The binder covered a mostly helical surface of a DUF2007 domain-containing protein from unclassified Eubacteriales. Two helical stretches of the target formed this surface, presenting hydrophobic side chains bordered by polar and acidic ones. The structures and binding effects described here, however reasonable they appear, were computed rather than measured.

Target sequence: MDTFRIKLDNQFEAELYTNILDEESIPHVLITNNSLTYNGIFELTMGWGCIEIPIEHEKKALMLYKALKDSFNKEEI

Starting binder, a 94-residue minibinder: GEEKIKKRIQKRILRNMARFIKRYAVNPESKELLKLIEEFLRADKGSDSEAKKSLLRRAIRLLKLLMKSENHNDPDVIAVILLFRKFLRRKLRQ

Co-folded model of the target and the binder:
Amino acid sequence: MDTFRIKLDNQFEAELYTNILDEESIPHVLITNNSLTYNGIFELTMGWGCIEIPIEHEKKALMLYKALKDSFNKEEI
Amino acid sequence: GEEKIKKRIQKRILRNMARFIKRYAVNPESKELLKLIEEFLRADKGSDSEAKKSLLRRAIRLLKLLMKSENHNDPDVIAVILLFRKFLRRKLRQ
Repeated sequence: MDTFRIKLDNQFEAELYTNILDEESIPHVLITNNSLTYNGIFELTMGWGCIEIPIEHEKKALMLYKALKDSFNKEEI
Repeated sequence: GEEKIKKRIQKRILRNMARFIKRYAVNPESKELLKLIEEFLRADKGSDSEAKKSLLRRAIRLLKLLMKSENHNDPDVIAVILLFRKFLRRKLRQ
């Protein structure tokens, strides 16, 4: 199965986005740095973690992620 | 369309704010903030726009107080509170 990854910046973001994916019935796997061999080398990791999603859901998953991040950003000028 | 998805995501964010606050709510500011969020969620459609803005302004003020009083030495909690403030301020301008 082909997949892609989205970088997650913190646990709140991960919890929120996984809840959204569950609501939309999009399968996913949450990958955190405390579950990887990168735990001791923070600067060389993908930050807090990432989420792995099947490629057939890429368009919708990215649209949902963008909508999530836009909800927190200041209105652009 | 896209506006429906954005609205659904914004409700999800509010529900996660409430869930986060319930997890850590031991002081009066956190309990009052939880009540305001739940009232805003109930007042969704058909409610007076000024009443909803009043709820948002009060919630933003309580987040400021919470940041001062509740473990502001914990950077993870402060980061989440700042995200809540950004979201509520954006919602206030809608």

In the starting model, binder helix 1 ran across target F12, L16, I20 and L68, with its arginines reaching target E15, E23 and E24. Binder helix 4 lay against target F12, S71 and F72. Each mutant was made from, and compared with, the best design so far, called the reference.

## Mutant 1: R12K/N16M

R12K/N16M, both in helix 1, was predicted to stabilize the complex greatly. Like the arginine, binder K12 lay against target L16 and I20 and formed a salt bridge with E23, but it also hydrogen-bonded to target N19. Binder M16 gave up the asparagine's hydrogen bond to N19, kept its contacts with target F12 and L16, and reached E15. Methionine probably suited this hydrophobic patch while lysine took over the polar partner, although their contributions were not separated. Both changes entered the reference.

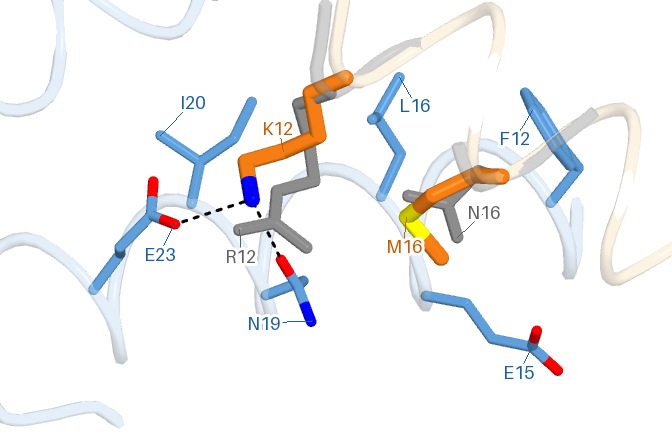
R12K/N16M with target F12, E15, L16, N19, I20 and E23, showing old side chains in gray, new ones in orange and target residues in blue. Here and below, any dashes link polar atoms that lie close in one sampled model; the text counts only contacts that most of the models share.

## Mutant 2: R23A/F87M

R23A/F87M was predicted to be severely damaging and was discarded. In the reference, binder R23 in helix 1 formed a salt bridge with target E15, and binder F87 in helix 4 rested on target S71 and F72. The mutant could not be placed reliably on the target, leaving its contacts unknown. Alanine cannot form the salt bridge, but this pair alone did not show which change was responsible.

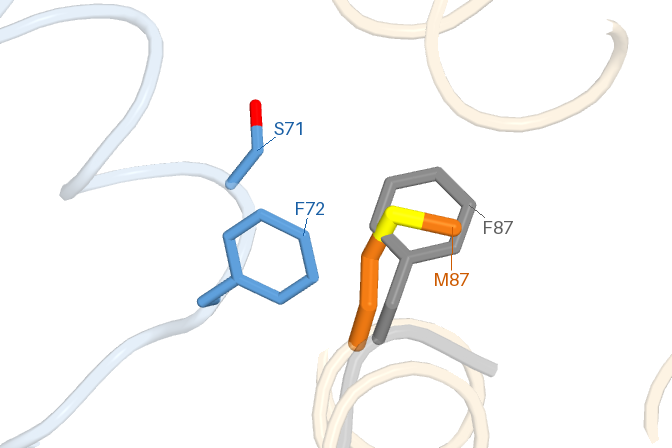
F87M beside target S71 and F72.

## Mutant 3: I13T

The single change I13T, in helix 1, was predicted to be advantageous. Threonine kept the isoleucine's contacts with target L16 and F72 and added F12, while binder F20 gained a contact with target E15. The smaller, still β-branched side chain may have let the helix settle more closely. T13 was carried forward.

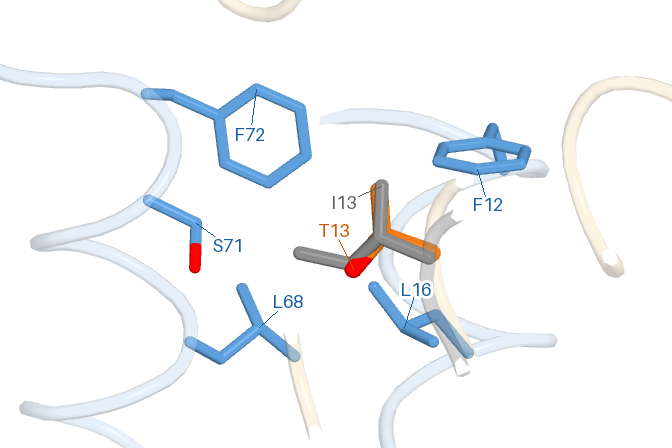
I13T among target F12, L16, L68, S71 and F72.

## Mutant 4: G1S/F87M

G1S/F87M was predicted to stabilize the complex further, and it became the reference. Neither residue at the binder's N-terminus engaged the target steadily. In helix 4, binder M87 kept the contact with target F72 but left S71, which now touched and hydrogen-bonded to binder T13. Binder E2 gained target M63, whereas the salt bridge from binder K6 to target D70 was lost, along with contacts from binder T13 to target F12 and binder V80 to target N10.

Flexible methionine may have made room for the threonine hydroxyl, though a role for S1 was not excluded. The result also pointed to R23A as the likelier cause of the damage in mutant 2.

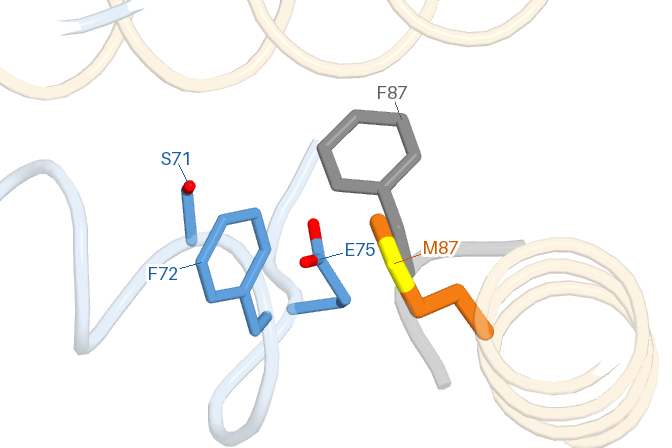
F87M with target S71, F72 and E75.

## Mutant 5: K6F/F40Y

K6F/F40Y was predicted to be tolerated, with no clear gain, and was not kept. Binder K6 in helix 1 only grazed target A67, whereas phenylalanine rested against it. Position 40, in helix 2, had no lasting target contact in either form. Binder R90 and K91 gained interactions with target E75 and E76, respectively, but binder E2 lost target M63, so gains and losses may have cancelled.

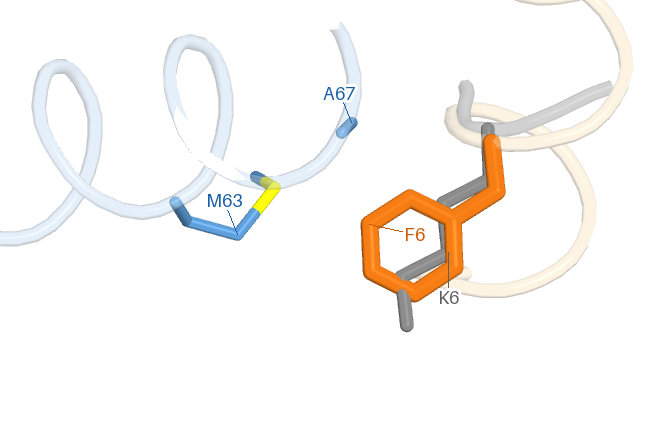
K6F near target M63 and A67.

## Mutant 6: K6F/P28D

Combining K6F with P28D was predicted to leave stability essentially unchanged, and the reference stood. This time binder F6 lay against target D70, S71 and I77, while position 28 in helix 2 stayed clear of the target. Binder R90 gained target E75, but binder E2 and M16 lost target M63 and E15, respectively. The ring's different placement suggested that it had no well-defined pocket.

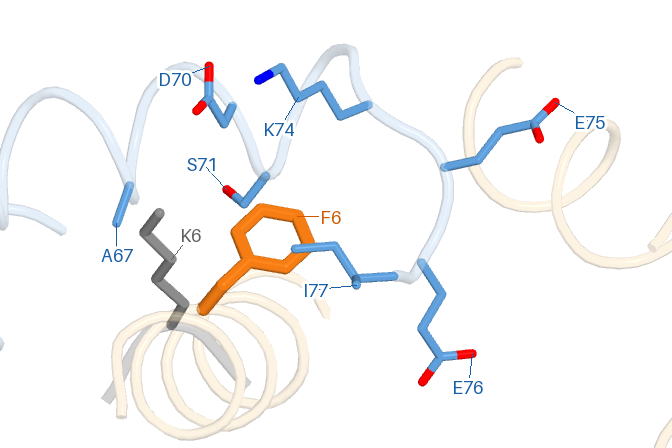
K6F with target A67, D70, S71 and K74 through I77.

## Mutant 7: F20A/F40K

F20A/F40K was predicted to destabilize the complex severely and was set aside. Binder F20 in helix 1 had covered target Q11, F12 and E15, whereas F40 in helix 2 lay outside the interface. No dependable binding arrangement emerged. Removing the interfacial ring was a plausible cause, but lysine at position 40 might also have disturbed the binder's fold.

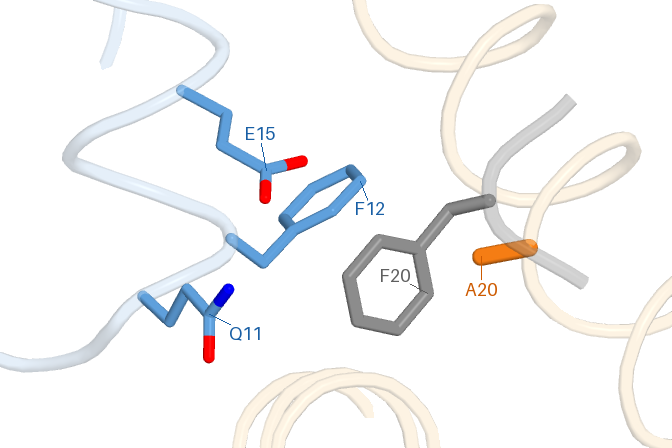
F20A facing target Q11, F12 and E15.

## Mutant 8: M17A/Y24K

The helix 1 pair M17A/Y24K was predicted to be roughly neutral and was not adopted. Binder A17 still touched target F12 but lost the methionine's reach to F72. Binder K24 preserved the tyrosine's hydrogen bond to target Q11. Target F12 also lost binder M16 and gained binder L83, suggesting that neighboring side chains rearranged around the smaller residue.

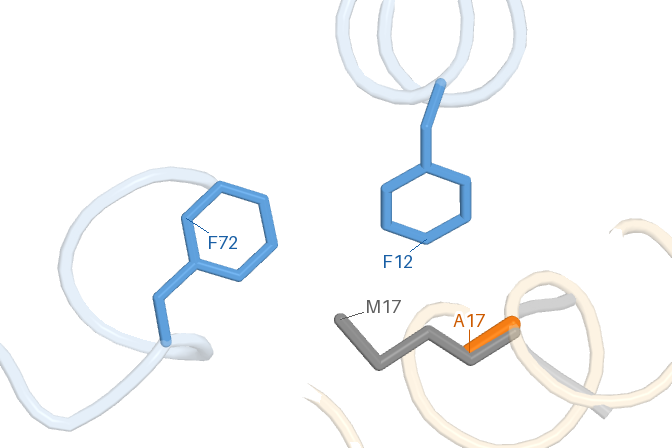
M17A beside target F12 and F72.

## Mutant 9: K12A/F20Y

For K12A/F20Y, also in helix 1, the prediction was strong destabilization, and neither change was kept. The mutant's position on the target was too uncertain to assign contacts. Alanine could not reproduce binder K12's bonds to target N19 and E23 or its reach across L16 and I20. Tyrosine added a hydroxyl to the ring that had covered target Q11, F12 and E15, where it may have fitted poorly. Either change could have been responsible.

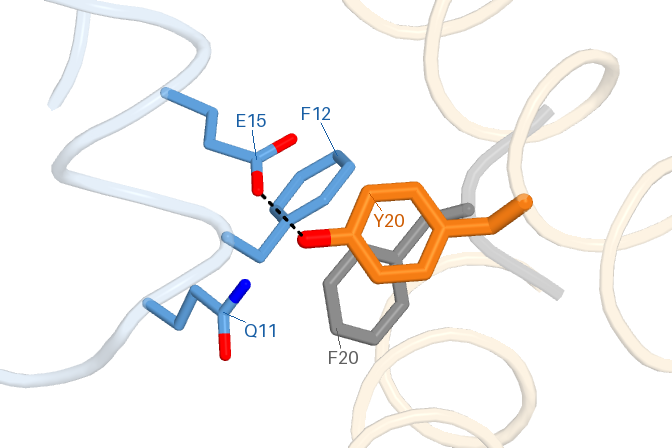
F20Y facing target Q11, F12 and E15.

## Mutant 10: L83I

L83I, in helix 4, was predicted to be highly damaging, so leucine was retained. Isoleucine kept the contact with target F72 and added F12, and binder A79 reached target N10. However, binder M17 lost target F72, and binder Y24 lost its hydrogen bond to target Q11. Branching closer to the backbone may have shifted the neighboring side chains, outweighing the new contacts.

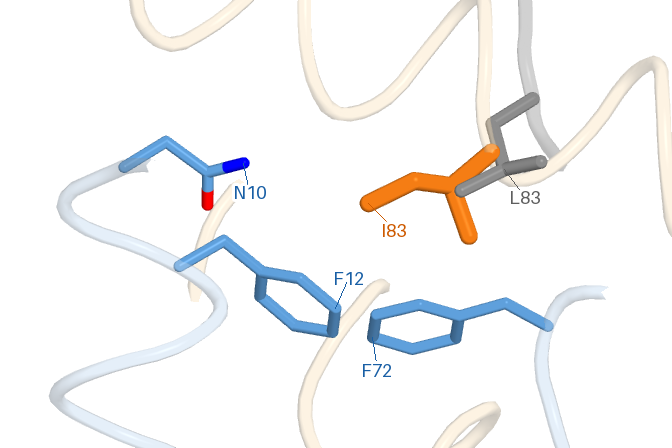
L83I with target N10, F12 and F72.

## Mutant 11: M17Y/F20M

M17Y/F20M was predicted to destabilize the complex sharply and was dropped. In the reference, these helix 1 residues both touched target F12, with binder M17 also reaching target F72 and binder F20 reaching target Q11 and E15. The mutant yielded no trustworthy model of the complex. Tyrosine may have crowded the two target phenylalanines, or methionine may have been a poor substitute for the flat ring at position 20.

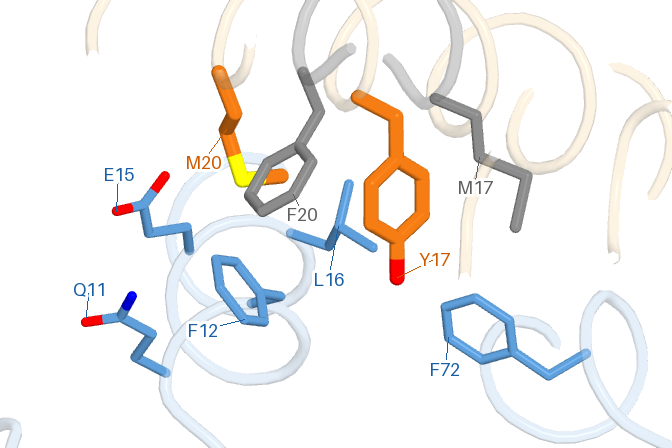
M17Y/F20M with target Q11, F12, E15, L16 and F72.

## Mutant 12: I5T/D76E

I5T/D76E was predicted to be tolerated without benefit, leaving the reference unchanged. In helix 1, binder I5 had only brushed target M63 and L64, and threonine settled against M63. In helix 4, binder D76 scarcely reached target Q11, whereas the longer glutamate touched it and hydrogen-bonded to its backbone. Binder R90 and Q94 gained target E75, while binder M16 lost target E15. The added peripheral contacts apparently counted for little.

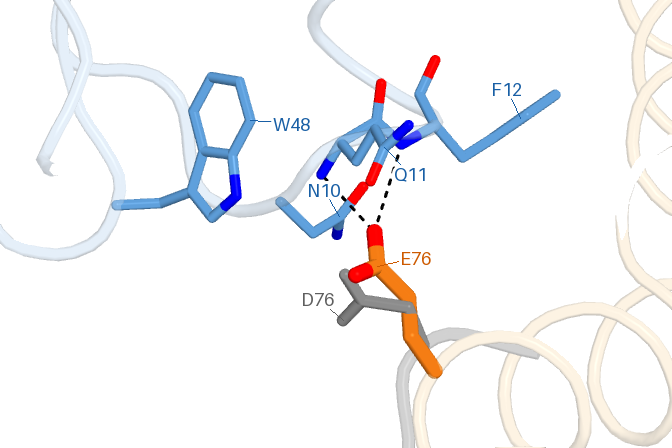
D76E near target N10, Q11, F12 and W48.

## Mutant 13: K52L/K91F

K52L/K91F was predicted to be damaging and was not carried forward. Neither binder position 52 in helix 3 nor position 91 in helix 4 contacted the target steadily, before or after, so the contacts did not explain the result. Removing positive charge from the partner of an acidic target was one possible cause.

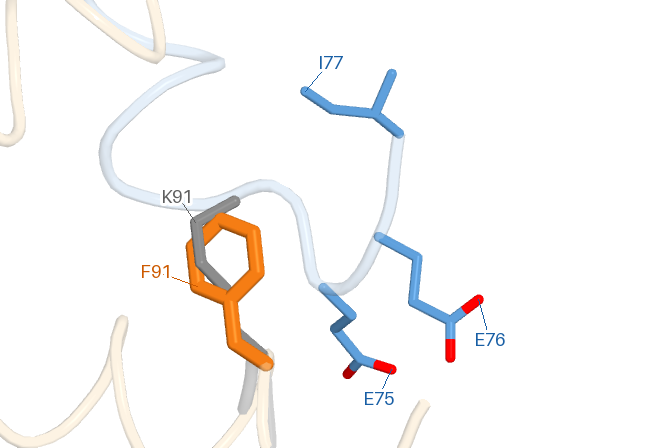
K91F near target E75, E76 and I77.

## Mutant 14: I9M/T13A

A large loss of stability was predicted for I9M/T13A, in helix 1, and the reference stood. Binder I9 had rested on target I20 and A67, while binder T13 touched target L16, S71 and F72 and hydrogen-bonded to S71. How the mutant would sit on the target remained unresolved. Alanine lacked the hydroxyl, and methionine may have fitted less well than compact isoleucine, but neither was tested alone.

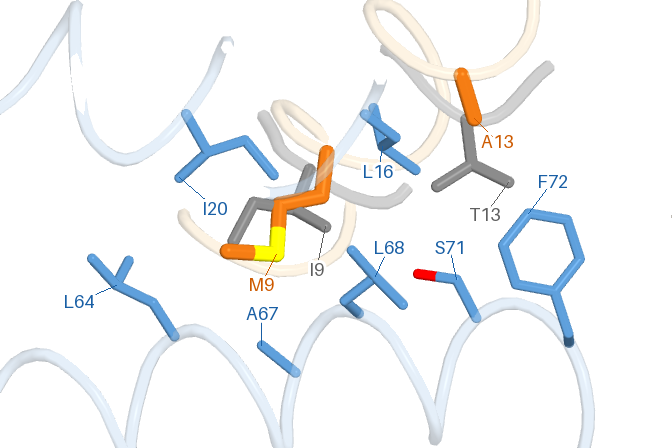
I9M/T13A with target L16, I20, L64, A67, L68, S71 and F72.

## Mutant 15: K6F

Alone, K6F was predicted to make no appreciable difference and was not kept. The ring extended the lysine's marginal contact with target A67 to include D70, S71 and I77. Binder E3, R90 and K91 gained target I77, E75 and E76, respectively, while binder E2 again lost target M63. As in mutants 5 and 6, covering this largely polar edge seemed to bring no net advantage.

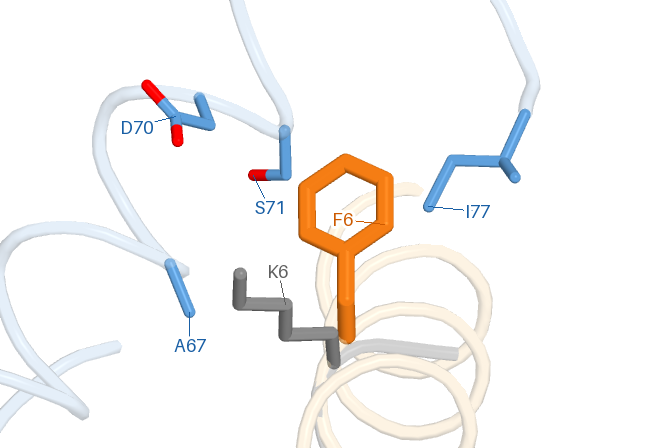
K6F with target A67, D70, S71 and I77.

## Mutant 16: Y24K

Y24K by itself was predicted to be strongly destabilizing, and tyrosine was retained. Binder K24 lost the hydrogen bond to target Q11 and hardly reached that residue. Further along helix 1, binder K6, I9 and T13 gained target D70, L68 and F12, respectively. Binder E2 and T13 lost close contact with target M63 and S71, and binder R8 lost its salt bridge to target E23.

Lysine had kept the Q11 bond alongside M17A in mutant 8. Its effect therefore seemed to depend on its neighbors, and perhaps on whether that bond survived.

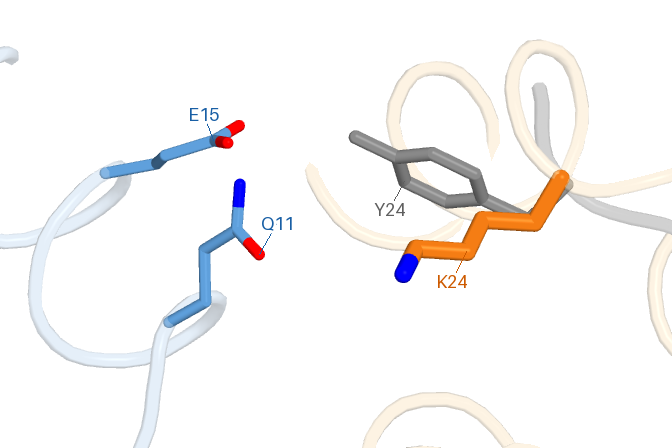
Y24K near target Q11 and E15.

## The final design

The best design was mutant 4, which carried G1S/R12K/I13T/N16M/F87M. Its complex was modelled with confidence and was predicted to be far more stable than the starting one.

Final binder sequence: SEEKIKKRIQKKTLRMMARFIKRYAVNPESKELLKLIEEFLRADKGSDSEAKKSLLRRAIRLLKLLMKSENHNDPDVIAVILLFRKMLRRKLRQ

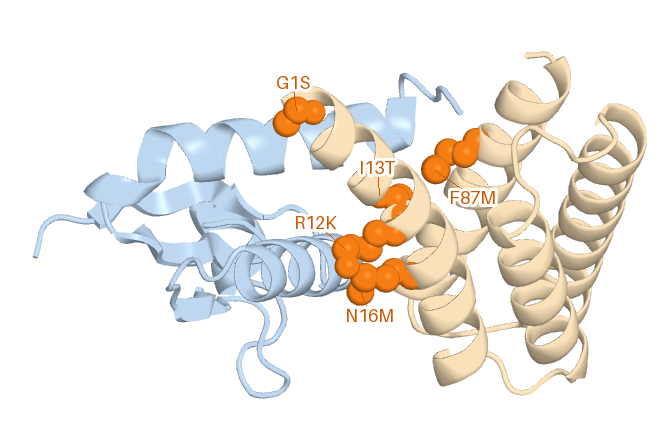
The whole final complex, with the target in pale blue, the binder in pale orange and side chains that differ from the start as orange spheres.

The predictions favored a binder that covered target F12, L16, I20 and F72 with well-fitted side chains. In helix 1 these were isoleucine at position 9, methionine at 16 and 17, and phenylalanine at 20, supported from helix 4 by V80, L83 and M87. Position 13 favored a small threonine able to hydrogen-bond to target S71. Around this core, binder R8, K12 and R23 supplied positive charge to target E15, E23 and E24, while binder K12 and Y24 hydrogen-bonded to target N19 and Q11, respectively.

The predictions argued most directly against isoleucine at binder position 83 and lysine alone at 24. Replacing F20, shortening K12, T13 or R23 to alanine, and exchanging K52 and K91 for hydrophobic residues were also disfavored, although that evidence came only from paired changes. Extra peripheral contacts from binder positions 5, 6 and 76 offered no predicted gain.